Designing a minibinder for a Lysinibacillus PsbP C-terminal domain-containing protein

The target is a PsbP C-terminal domain-containing protein from Lysinibacillus.

Target sequence: MLKKFLSFIFIITFLVACNDDEIKIKSAEWETYLNSKYGFSVNYPPDWHIGEESDNEDGINLYVGNPDVRILTYAAHYMEEISDPYESAKNYGFDIQRITLDNGKSADLILGNLDEKVHYELVFIDNDVIYNINAEVSKSFFEKNEDILLKVIKSLDTL

Starting binder, our first template: MAIVEFDPKTAAKLSPEFREELREELFRLSGLIYPDAELRVLAIEYLSRDDDGAYNYRLKLEVKGKTITMDLFTDVKLEFEIA

The structures and binding effects we discuss come from a prediction model, and are presumably reasonable guesses rather than measurements.

Trial 1. Y34W+N56D+R58D+I68Y is predicted to be highly damaging, and the model cannot place the binder reliably. In the template's third strand, N56 hydrogen-bonds to target E53, while R58 lies against target I50 and bonds to the backbone of G51. Two aspartates facing this acidic loop could well be repelled. But the mutations also enlarge loop residue 34 and strand residue 68, both near target T32, so we cannot blame any one change.

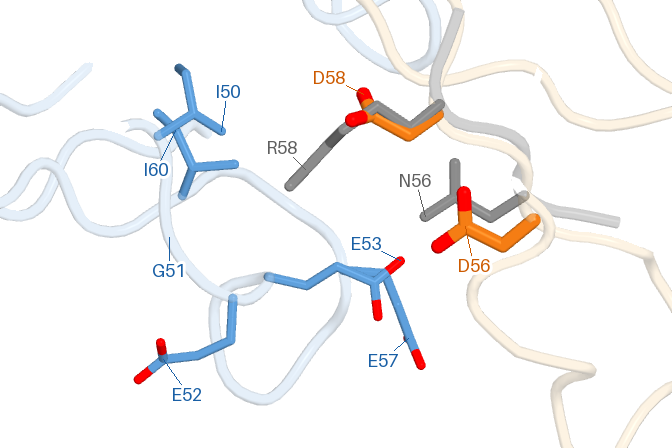
R58D and N56D near target I50, G51 and E53, with the variant laid onto the template's pose; old side chains are gray, new ones orange and target residues blue. Only one of the repeated predictions is pictured each time, with dashes for its possible hydrogen bonds; some don't hold up in repeat predictions, and the text doesn't count them.

Trial 2. With L29A+Y34F+D71E+L72T, predicted binding is much weaker, and no dependable pose emerges. The template's fourth strand pairs with a target strand, and there binder D71 makes backbone hydrogen bonds to target L34 and S36, plus a hydrogen bond to Y33. Lengthening D71 may strain this arrangement. Binder L29 and L72, both beside target S36, shrink at the same time, and Y34 loses its hydroxyl, so the cause stays open.

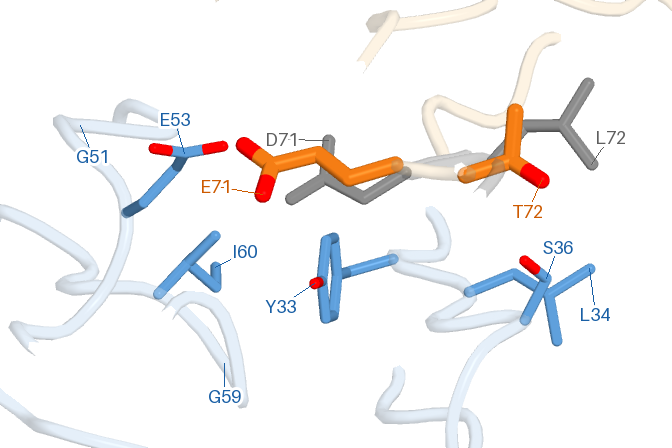
D71E and L72T near target Y33, L34 and S36, with the variant laid onto the template's pose.

Trial 3. F27R+F73P is also predicted to be very damaging, leaving the binder's position uncertain. F73, on the fourth strand, rests against target K37 and E57 and bonds to S36 through its backbone. Proline has no amide hydrogen and restricts the backbone, so it may disrupt that bond. F27, in the second helix, has no lasting contact with the target, though a charge there might disturb the binder's own fold.

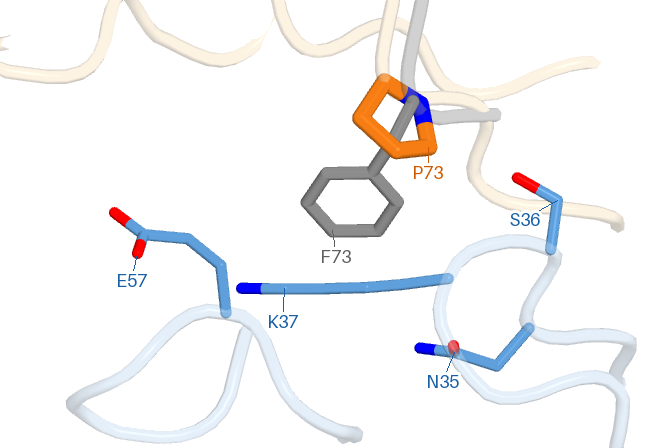
F73P near target S36, K37 and E57, with the variant laid onto the template's pose.

Trial 4. For L32D+L47V, predicted binding drops sharply, with no trustworthy complex. Binder L32, in the second helix, grazes target L159, and L47, in the second strand, leans on target E53. An aspartate beside a leucine is a poor chemical match, and valine has less reach than leucine. Either could matter.

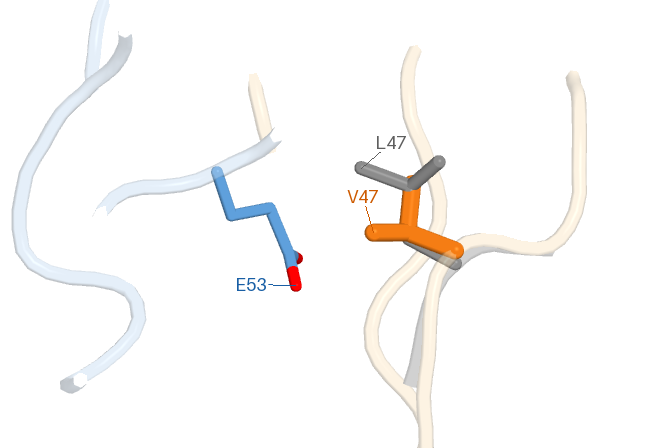
L47V near target E53, with the variant laid onto the template's pose.

Trial 5. L72M alone makes predicted binding far weaker, and again the model settles on no pose. Binder L72 only brushes target S36, which does not explain such a loss from so mild a swap. Perhaps its branched shape helps hold the fourth strand in position.

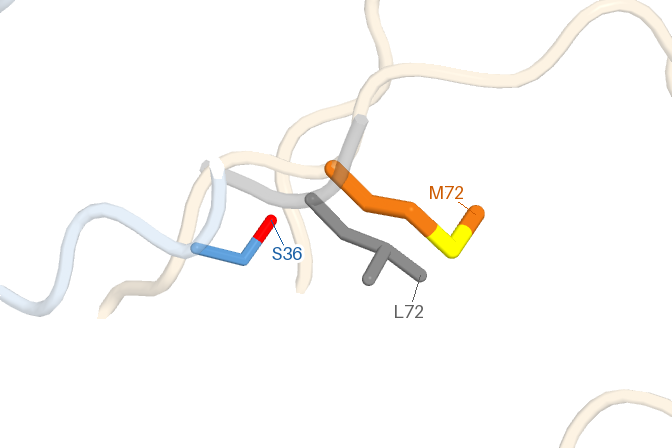
L72M near target S36, with the variant laid onto the template's pose.

Trial 6. S30L is predicted to be advantageous, and becomes the template. The serine, in the second helix, makes no consistent target contact. The leucine just reaches target L34, while binder I33 loses its contact with that residue. So small an exchange hardly explains the gain, although leucine suits both a helix and a hydrophobic neighbor.

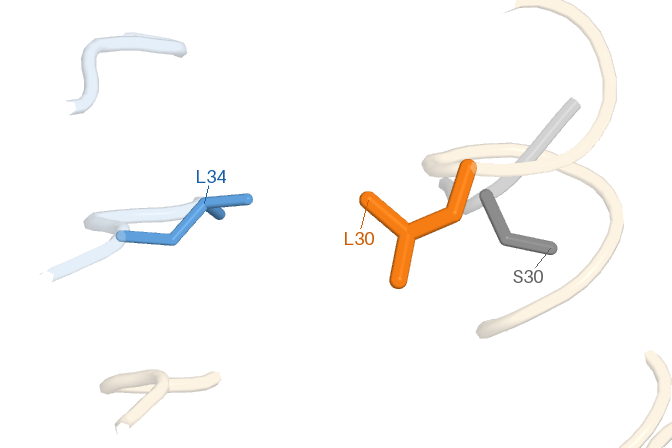
S30L beside target L34.

Trial 7. I33R gives stronger predicted binding, and we carry it forward. The isoleucine, on the same helix, lies against target L159. Arginine keeps that contact and adds a hydrogen bond to target S41 and a salt bridge to D157. The pose shifts, and binder L47 leaves target E53. A long side chain with a charged tip seems to suit this spot, where a leucine sits close to polar partners.

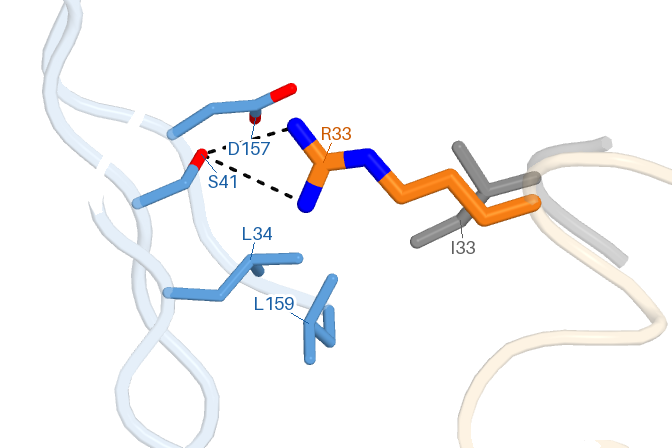
I33R with target L34, S41, D157 and L159.

Trial 8. T67R+F73T is predicted to be advantageous, and both mutations enter the template. On the fourth strand, R67 does what the threonine did, touching target E31 and pairing with the backbone of T32. T73 keeps the backbone bond to target S36 and the contact with K37, but gives up E57, so the aromatic ring appears dispensable. Elsewhere, binder D50 gains a salt bridge to target K37, and K66 a hydrogen bond to target T32. These may explain the gain, but we cannot say which mutation brings them about.

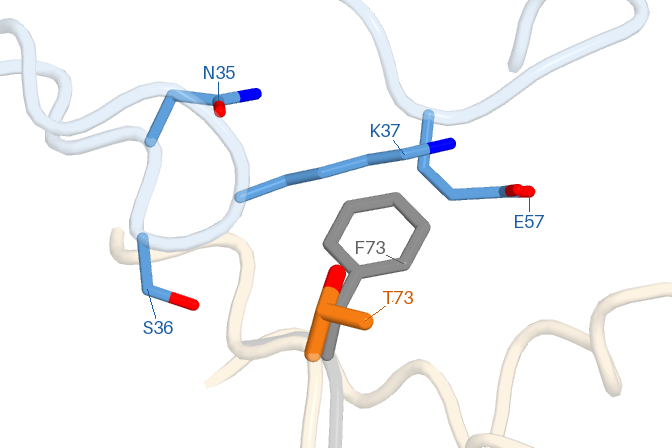
F73T with target S36, K37 and E57.

Trial 9. Predicted binding falls steeply with L47I+K66P+R67L+D71N, and the binder finds no reliable position. L47 has no regular target contact by now, but the other changes all fall on the pairing strand. Proline cannot supply K66's hydrogen bond to target T32, leucine removes a positive charge beside target E31, and asparagine neutralizes binder D71. Their effects cannot be separated here.

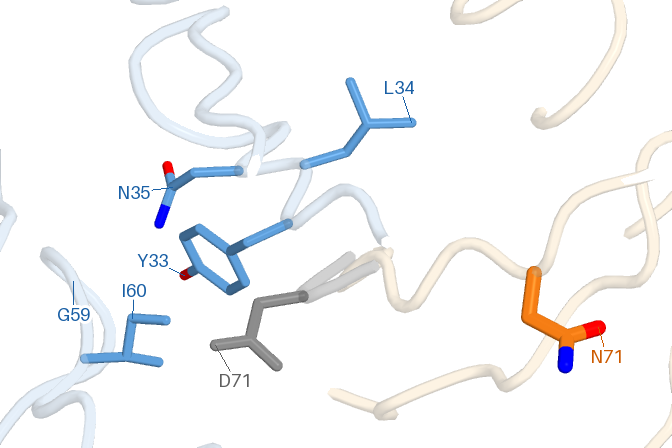
D71N near target Y33, L34 and N35, with the variant laid onto the template's pose.

Trial 10. N56R is predicted to be strongly damaging. The binder's asparagine only skims target E57, whereas arginine forms salt bridges to target E53 and D55 and bonds to the backbone of E53 and S54. The pose shifts, and binder R58 and M70 pick up contacts. However, the D50 bridge to target K37, the K66 bond to target T32 and the R67 contact with target E31 all disappear. Attractive new bonds apparently fail to repay what the shift costs.

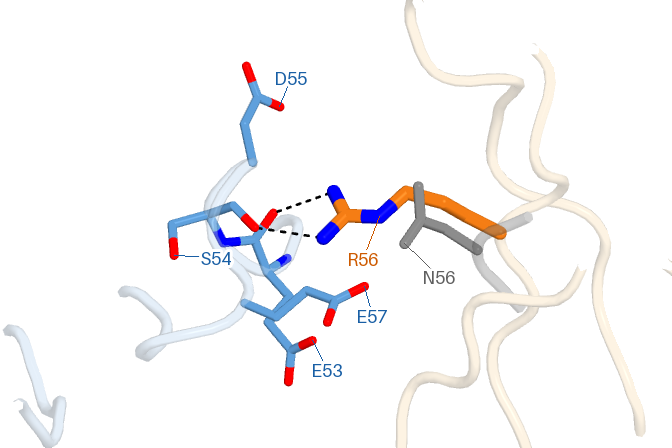
N56R with target E53, S54, D55 and E57, with the old binder laid onto the new pose.

Trial 11. D50V+D71N leaves predicted binding much weaker. Binder D50, on the second strand, bridges to target K37 despite the like charge of nearby E57. Valine loses the bridge and only grazes E57. N71 keeps the backbone pairing but trades the hydrogen bond to target Y33 for one to E53. Binder R67 and T73 also lose their contacts with target E31 and K37, respectively. Either mutation could be responsible.

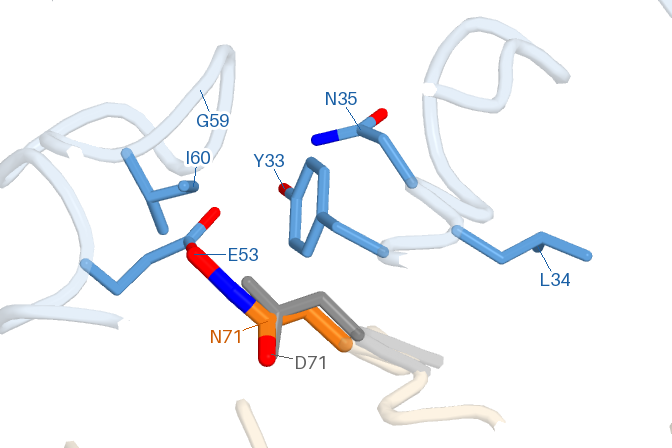
D71N with target Y33, L34 and E53.

Trial 12. D71E on its own is predicted to be damaging, though less severely. Glutamate preserves the backbone pairing and the bond to target Y33, and adds a hydrogen bond to target S54, while binder R58 bonds to the backbone of target G51. These contacts do not explain the loss. The shorter aspartate may simply fit with less strain.

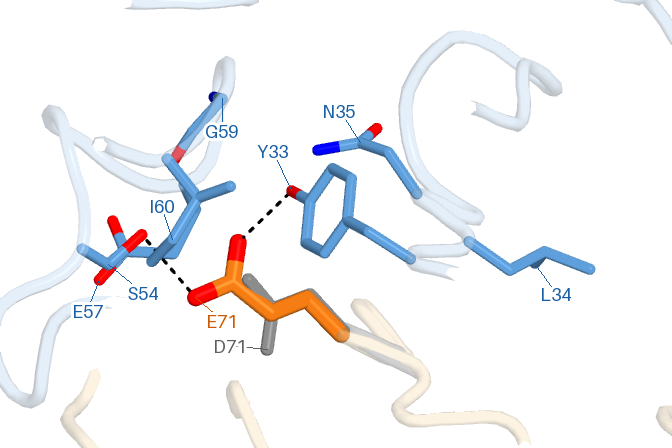
D71E with target Y33, L34 and S54.

Trial 13. With L72N, predicted binding is far weaker, and the pose is unresolved. The binder's leucine still makes only a glancing contact with target S36. Since hydrophobic methionine and polar asparagine both fare badly here, we infer that leucine's particular shape matters, perhaps within the binder itself.

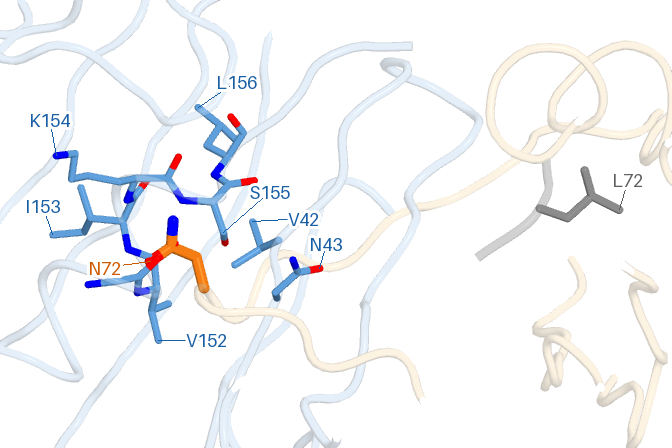
L72N with target V42, N43 and K151 to L156, with the variant laid onto the template's pose.

Trial 14. F18K+E45R+M70V+F80L is predicted to be advantageous, and gives us a new template. On the second strand, E45 has no stable target contact, whereas R45 forms a salt bridge to target E52. V70 keeps methionine's contact with target L34, using a side chain well suited to strands. Binder positions 18 and 80 make no persistent target contact before or after. Meanwhile, binder L29 settles against target L34 and S36, and R58 bonds to the backbone of target G51. The new bridge is a plausible contributor, but no variant isolates it.

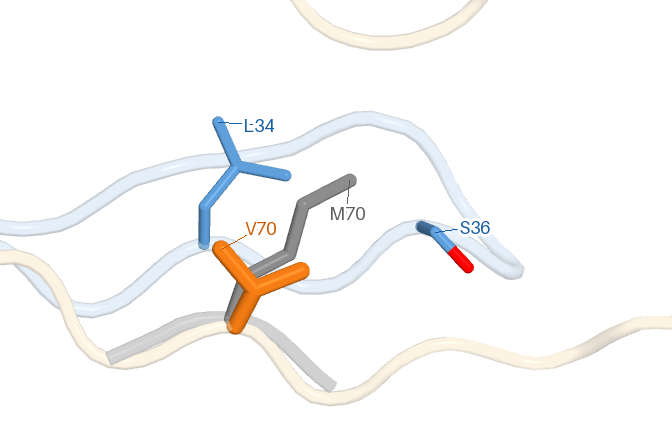
M70V with target L34 and S36.

Trial 15. D50M is predicted to be severely damaging. The salt bridge to target K37 goes, and the binder takes a different pose, with methionine against target N56, G59 and I60. As with the earlier valine variant, losing the aspartate accompanies a large drop, which suggests that its charge helps fix the binder's position.

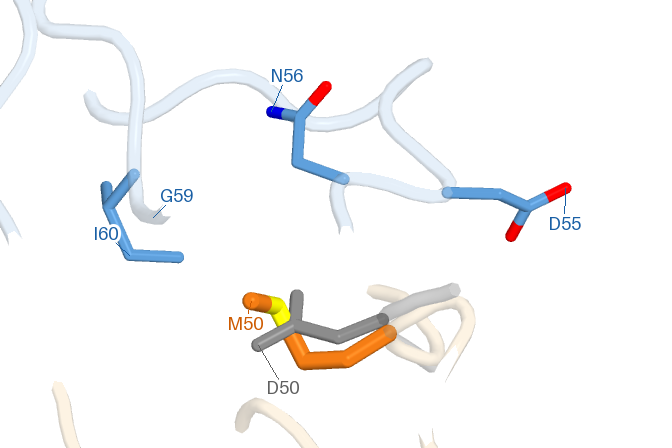
D50M with target N56, G59 and I60, with the old binder laid onto the new pose.

The best design is the template from trial 14, which carries F18K+S30L+I33R+E45R+T67R+M70V+F73T+F80L. Its predicted binding is far stronger than that of the starting binder, and the model is confident of its interface.

Final sequence: MAIVEFDPKTAAKLSPEKREELREELFRLLGLRYPDAELRVLAIRYLSRDDDGAYNYRLKLEVKGKRITVDLTTDVKLELEIA

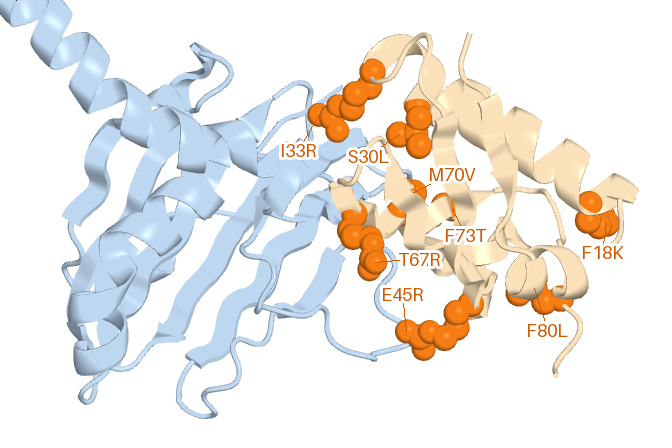
The final complex, with the target pale blue, the binder pale orange and side chains that differ from the start as orange spheres.

So what does this target want? The predictions favor a binder strand, positions 67 to 73, whose backbone pairs with target T32, L34 and S36. Along it, they favor keeping aspartate at 71, against target Y33, and leucine at 72. Hydrophobic side chains at binder positions 29 and 70 cover target L34, and leucine at 30 is preferred to serine.

Around that strand, the predictions favor well-placed charges: binder R33 for target D157 and S41, and binder D50 for target K37. The best design also pairs R45 with target E52, R58 with the backbone of target G51, and K66 with target T32, though none of these is tested alone.

They disfavor even conservative swaps at binder positions 71 and 72, a hydrophobic residue at 50, and arginine at 56, whose salt bridges come at the expense of existing contacts. Prolines in the pairing strand and extra acids facing the target's acidic loop also look best avoided, although that evidence comes only from combined mutations.